# Fitting an antibody to a DGC domain protein

The antibody Fv covers an exposed strand and its neighbouring loops and helices on the target, a DGC domain protein from Methanomicrobiales.

Target: MAFTVVACSGISSTGKLTAQTGTALLHRCGGQIEACVGARAAALEDAVRHADRILILDGCEDCCGMKKVRALGVEPDLHVVATACGIKKRGMDDPQYAEIECLAAAVRAAMGECRK

Starting design: VH: EVQLVESGAEVKKPGASVKVSCKASGYTFTDHFMHWVRQAPGQRLEWMGWIYPAKGTTKYSQKFQDRVTITRDTSASTAYMELSSLRSEDTAIYYCARRPEWREGGVVYYSRGVLGYWGQGTLVTVSS VL: QSALTQPASVSGSPGQSITISCTGTSSDVGYGDYVSWFQQHPGKAPKLMLYDVSKRPSGVSSRFSGSKSGNTASLTISGLQAEDEADYYCSSTTRQRDIVFGGGTKLTVL

In silico complex, binder last:
Amino acid sequence: MAFTVVACSGISSTGKLTAQTGTALLHRCGGQIEACVGARAAALEDAVRHADRILILDGCEDCCGMKKVRALGVEPDLHVVATACGIKKRGMDDPQYAEIECLAAAVRAAMGECRK
Amino acid sequence: EVQLVESGAEVKKPGASVKVSCKASGYTFTDHFMHWVRQAPGQRLEWMGWIYPAKGTTKYSQKFQDRVTITRDTSASTAYMELSSLRSEDTAIYYCARRPEWREGGVVYYSRGVLGYWGQGTLVTVSS
Amino acid sequence: QSALTQPASVSGSPGQSITISCTGTSSDVGYGDYVSWFQQHPGKAPKLMLYDVSKRPSGVSSRFSGSKSGNTASLTISGLQAEDEADYYCSSTTRQRDIVFGGGTKLTVL
């Protein structure tokens, strides 16, 4: 059972972080993650409706990814919020490598919990 | 603390409709799906459907889709389930229920198909 | 919706262990690890005892354990106590996220 990651993918630093982290996870954890899709992508509905498991990766407490998925009538299996993991929203700055690694580690730990 | 408080028991005639309410407190009502489940006397639980209160979107089980309407009033933090064309086999306890969530740091875990918060139940009796 | 198959009743003596089975199909119990168990005492709403096959919510005794093999899930209650006498329901989901309940099992503690 693999996860589809829905990244909020906004233009803020934490929004960009979700998109980059989702891509990194897809490359690194292909056995656990089968797809990464943006919350604003045209393919969102098809990806969500065909997913075995759904992980929402939001940048901040606005939770735009979660809102988009729930509006499609779907409850996710996991929700990770970057700011709740200690990552600061820094306007529209680019994500830092340390932030990507921090968020990726939180996602990997969460996926292990869900598999069990 | 999450609480779901349902309306009082109802007695109805066959062919009538019933509307059961479920007032939510202890959480942001619009953030979570609300499910409706019924249980006829001595029988299994039956899932009827859900509503997403932020949008008013619903999903109904195939068994009930022609007769059930789930609505909400976001200003009252209240969901409603209306069942029409009542028959004696609709005599049951009707529950509202919500999916639990488990938090650990910045992660929220959900389990699929898990209902962890339940209203006290509303007995609807359909008799001639 | 298809019901999941449970035995109608099981019984045991205080201190013993019992197991309640829940059999579905590859489309529900066999799909993923989305099996839950509920305890229901007379006149009460169901109480979640296990989720994701074997996970216990906070406040649920470690005497309650769960497992799954293929299309059959099991609830095991060890060290039976009088208050364990209740109805027990399993539930599962489909890929389309429909919820399916079992027919229920009445546990009698002798």

All structures and outcomes here are computed, not measured, and real binding may differ. Residues are numbered sequentially along each chain, not by an antibody scheme.

## 1. Heavy-chain K55L and R103Y

Problem: K55 rests against target A71, while R103 has no lasting contact. What follows when both lose their charge?

Solution: Predicted binding is weaker, so the starting design remains the running best. L55 still meets A71 and Y103 stays unengaged. Heavy-chain Y52 leaves A71 and heavy-chain G106 loses its backbone hydrogen bond to target V81, which may explain the decline.

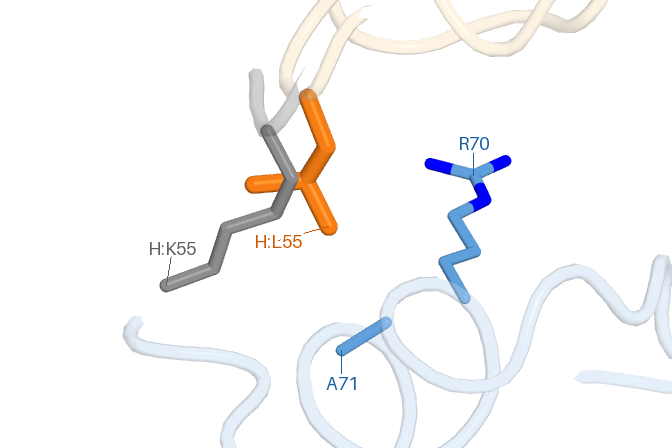
Heavy-chain K55L, with the old side chain gray, the new one orange, and target R70 and A71 blue. Throughout, dashed lines are the polar contacts of just the one model drawn; the text counts only contacts that most of the models share.

## 2. Light-chain G32F and D52Q

Problem: G32 grazes target M1, and light-chain D52 makes no steady contact. How do phenylalanine and glutamine fare?

Solution: The mutant is dropped, with far weaker predicted binding. It cannot be placed reliably on the target, so contacts offer no explanation.

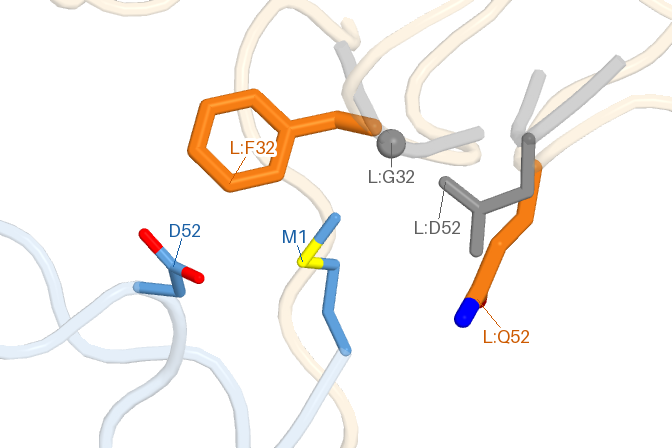
Light-chain G32F and D52Q, with target M1 and D52.

## 3. Heavy-chain W102F and V107W

Problem: In CDR-H3, W102 has no stable partner, while V107 touches target V80 and A110. What if one shrinks and the other grows?

Solution: Predicted binding is stronger, and both changes are kept. F102 remains unengaged, but W107 additionally reaches target L78 and E113. Its broad ring probably covers more surface between strand and helix, though this mutant does not separate the two changes.

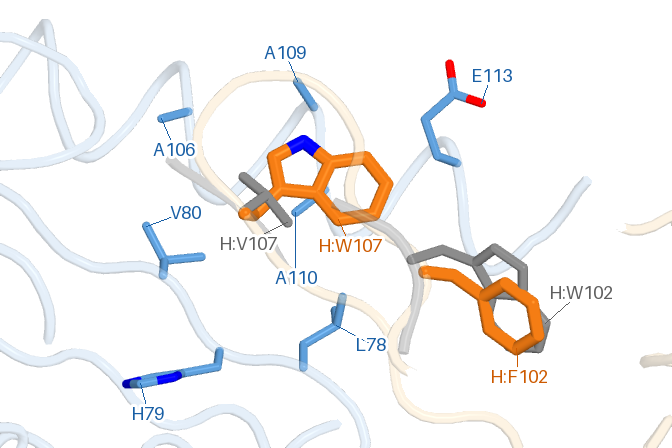
Heavy-chain V107W and W102F, with target L78, V80, A110 and E113.

## 4. Heavy-chain H32F and K55I

Problem: H32 brushes target R70, and K55 lies against target A71. Do nonpolar replacements suit them?

Solution: This pair weakens predicted binding and is discarded. F32 has no steady contact, and I55 keeps A71. Such small differences do not explain the result.

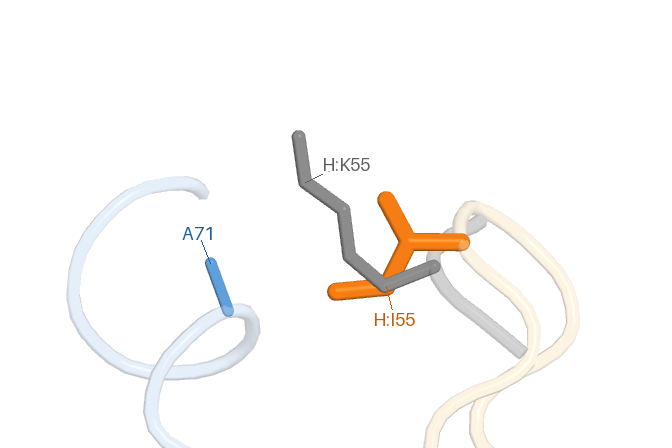
Heavy-chain K55I, with target A71.

## 5. Heavy-chain K55I and T57I

Problem: In CDR-H2, K55 touches target A71, while T57 has no regular partner. What do two isoleucines do?

Solution: They give stronger predicted binding and join the running best. Both contact A71, plausibly forming a small hydrophobic patch around its methyl group, although heavy-chain Y110 loses a hydrogen bond to target R70. K55I also appears in the previous mutant, so its companion change seems to matter.

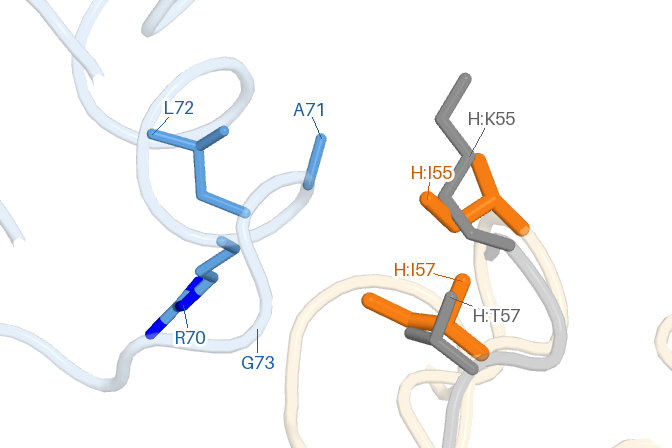
Heavy-chain T57I and K55I, with target R70, A71, L72 and G73.

## 6. Heavy-chain D31E and light-chain R95K

Problem: D31 hydrogen-bonds through its backbone to target R70, and R95 forms a salt bridge with target D52. Do changes that preserve charge matter?

Solution: Predicted binding is about the same, and neither is adopted. Both interactions survive, as expected when one uses the backbone and the other retains a positive partner.

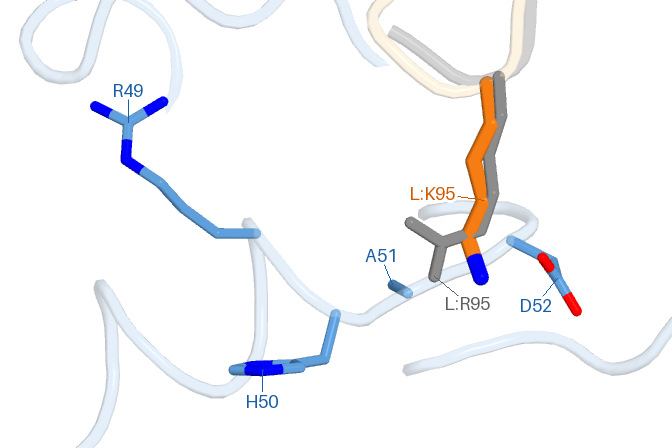
Light-chain R95K, with target H50 and D52.

## 7. Heavy-chain W107V and light-chain Y31F

Problem: W107 now covers target L78, V80, A109 and A110, and Y31 touches target M1. What happens when valine returns and the tyrosine loses its hydroxyl?

Solution: The running best stays, as predicted binding is weaker. V107 retains only V80 and A110, and F31 slips off M1. Either loss of packing could be responsible.

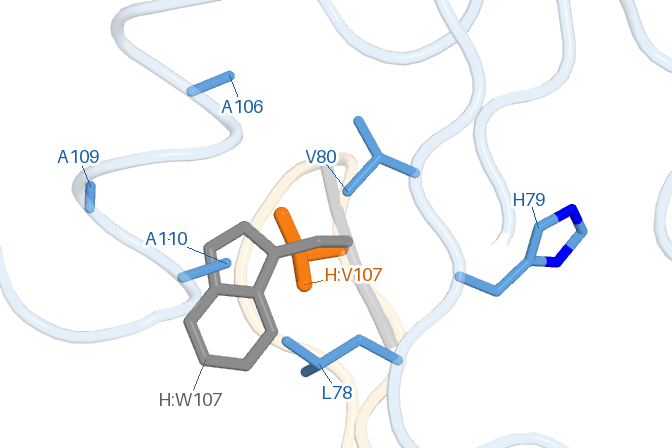
Heavy-chain W107V, with target L78, V80, A109 and A110.

## 8. Heavy-chain V108L and light-chain R97Y

Problem: V108 pairs backbone to backbone with target H79, while R97 touches target V74 and forms a salt bridge with target D77. Can leucine and tyrosine substitute?

Solution: Predicted binding is much weaker, and both are dropped. L108 keeps the backbone bond and Y97 keeps V74, but the salt bridge disappears, along with some packing elsewhere. Removing a positive charge beside D77 is a likely cause.

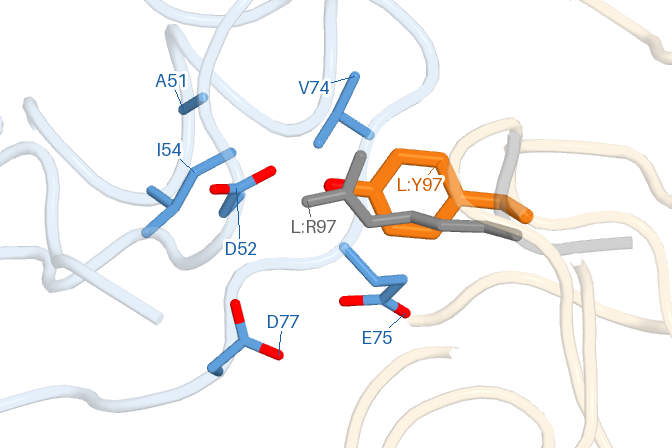
Light-chain R97Y, with target V74, E75 and D77.

## 9. Heavy-chain F33K and I55V

Problem: F33 lies across target R70, G73, V74 and E75, and I55 meets target A71. How do lysine and valine compare?

Solution: The mutant is set aside with weaker predicted binding. V55 still meets A71. K33 gains a salt bridge to E75 but touches nothing else, suggesting that a charge pair does not replace the ring's broad coverage.

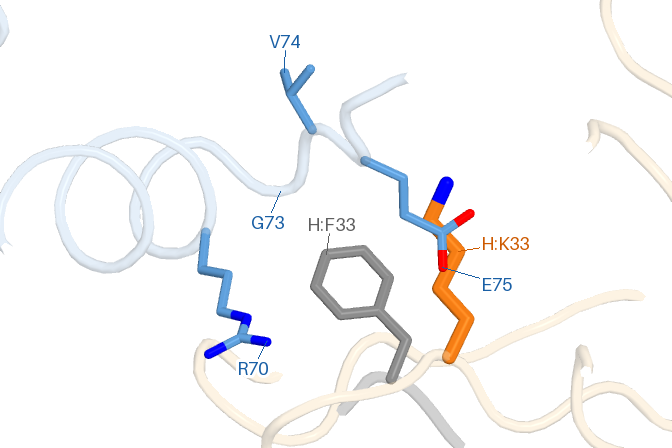
Heavy-chain F33K, with target R70, G73, V74 and E75.

## 10. Heavy-chain S111P and light-chain Y34F

Problem: S111 in CDR-H3 has no persistent contact, and Y34 rests on target M1. What comes of proline and phenylalanine?

Solution: Stronger predicted binding makes this the running best. F34 touches target R53 as well as M1. Heavy-chain H35 and light-chain Y31 gain hydrogen bonds to target E75 and D52 respectively, while heavy-chain R112 trades its salt bridge with target D77 for packing. Proline may stiffen the loop, but either change could contribute.

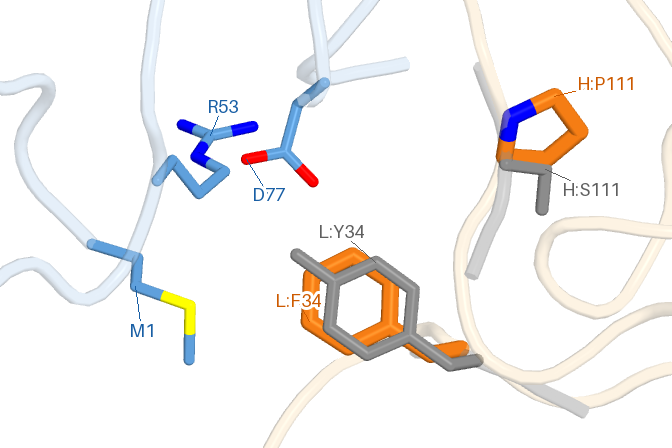
Light-chain Y34F and heavy-chain S111P, with target M1, R53 and D77.

## 11. Heavy-chain F33A and Y109R

Problem: F33 covers target R70, G73, V74 and E75, and Y109 touches target L78 and C114. What if alanine and arginine replace these rings?

Solution: Predicted binding weakens, so neither is kept. A33 only skims E75, while R109 keeps L78, leaves C114 and hydrogen-bonds to the backbone of target A110. Heavy-chain Y52 and I55 also leave target A71, so reduced packing is a plausible cause.

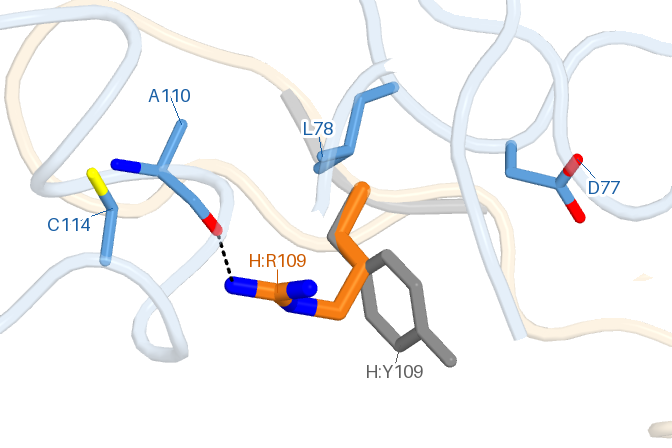
Heavy-chain Y109R, with target L78, A110 and C114.

## 12. Heavy-chain Y52R and light-chain R97A

Problem: Y52 leans on target R70 and A71, while R97 engages target V74, D77 and the E75 backbone. What do arginine and alanine do here?

Solution: Far weaker predicted binding rules this mutant out. R52 merely brushes target G73, and A97 holds no steady contact. Heavy-chain R99 also ends up near the like-charged target R70. Lost contacts and repulsion may both contribute.

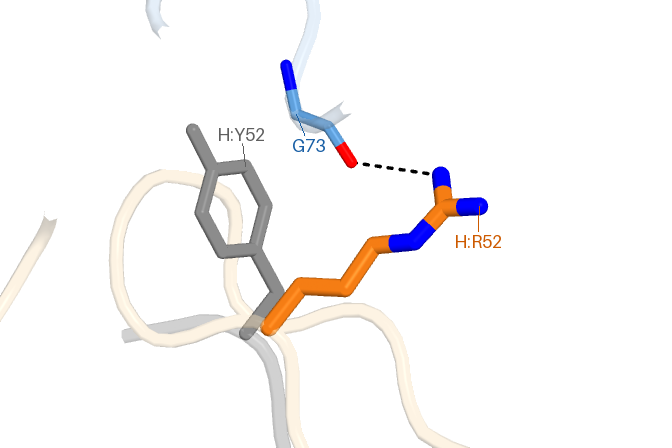
Heavy-chain Y52R, with target G73 and the old binder laid onto the new pose.

## 13. Heavy-chain R99Y and Y109R

Problem: R99 forms a salt bridge with target E75 and hydrogen-bonds to the target backbone at E75 and P76. Y109 touches target L78 and C114. Can they trade side chains?

Solution: Predicted binding is far weaker, and the swap is discarded. No dependable bound structure emerges. Since the other Y109R mutant declines less, suspicion falls on losing R99, but contacts cannot confirm this.

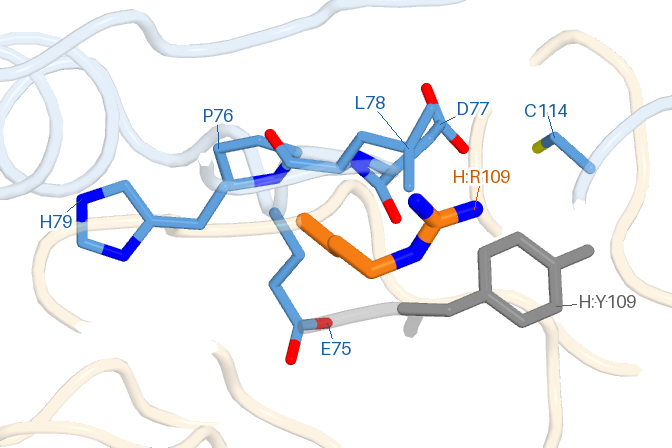
Heavy-chain Y109R laid onto the earlier design's pose, with target E75, P76, L78 and C114.

## 14. Heavy-chain W107V and R112D

Problem: W107 spans target L78, V80, A110 and E113. R112 touches target D77 and hydrogen-bonds to the backbone of target D52. What follows from a smaller side chain and a reversed charge?

Solution: The running best holds, because predicted binding is weaker. V107 again reaches only V80 and A110, and D112 sits near the negative D77. Lost coverage, repulsion or both could account for it.

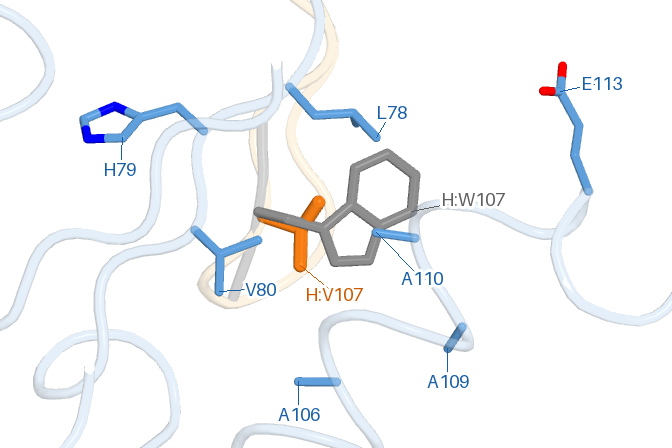
Heavy-chain W107V, with target L78, V80, A110 and E113.

## 15. Heavy-chain Y110I and light-chain Y31G

Problem: Y110 lies against target D77 and pairs with its backbone, while Y31 touches target M1 and hydrogen-bonds to target D52. How much do these tyrosines matter?

Solution: Predicted binding is essentially unchanged, and the running best stays. I110 keeps the backbone bond and touches target E75 and P76, while G31 loses contact. A new salt bridge between heavy-chain E101 and target R70 may help offset the losses.

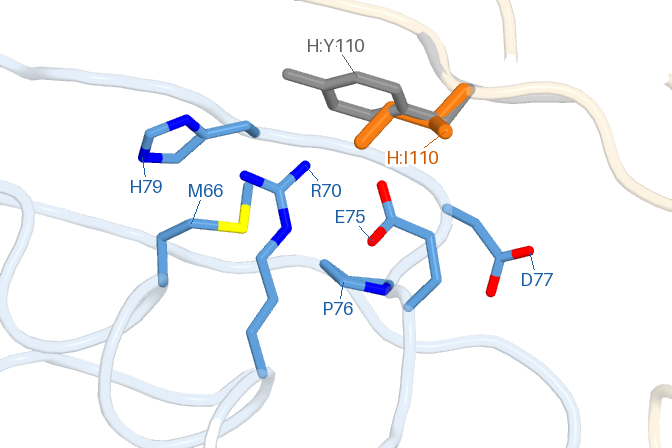
Heavy-chain Y110I, with target R70, E75, P76 and D77.

## The overall best design

Mutant 10 is the overall best, with far stronger predicted binding than the start and a confidently modelled interface. It carries heavy-chain K55I, T57I, W102F, V107W and S111P, plus light-chain Y34F.

Final design: VH: EVQLVESGAEVKKPGASVKVSCKASGYTFTDHFMHWVRQAPGQRLEWMGWIYPAIGITKYSQKFQDRVTITRDTSASTAYMELSSLRSEDTAIYYCARRPEFREGGWVYYPRGVLGYWGQGTLVTVSS VL: QSALTQPASVSGSPGQSITISCTGTSSDVGYGDFVSWFQQHPGKAPKLMLYDVSKRPSGVSSRFSGSKSGNTASLTISGLQAEDEADYYCSSTTRQRDIVFGGGTKLTVL

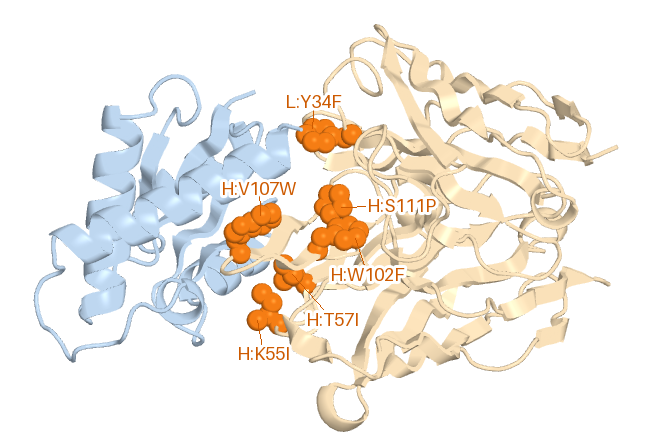
The final complex, with the target pale blue, the binder pale orange and side chains that differ from the start as orange spheres.

## What this target wants

Because the changes come in pairs, preferences at single positions are inferences. The predictions favor a CDR-H3 that pairs its backbone with target H79 and D77 through heavy-chain positions 108 and 110, with a large aromatic at 107 between the target's strand and helix. They also favor rings at heavy-chain 33 and 52 over the target's R70 to E75 stretch, nonpolar side chains at heavy-chain 55 and 57 beside target A71, and heavy-chain P111 together with light-chain F34.

Near the target's acidic D52, E75 and D77, the predictions favor positive charge: arginine at heavy-chain 99 and 112 and light-chain 97, and arginine or lysine at light-chain 95. Heavy-chain 110 and light-chain 31 appear more tolerant. The changes to avoid are shrinking heavy-chain 107, removing the rings at heavy-chain 33 or 52, and replacing the arginines around target E75 and D77 with neutral or acidic residues.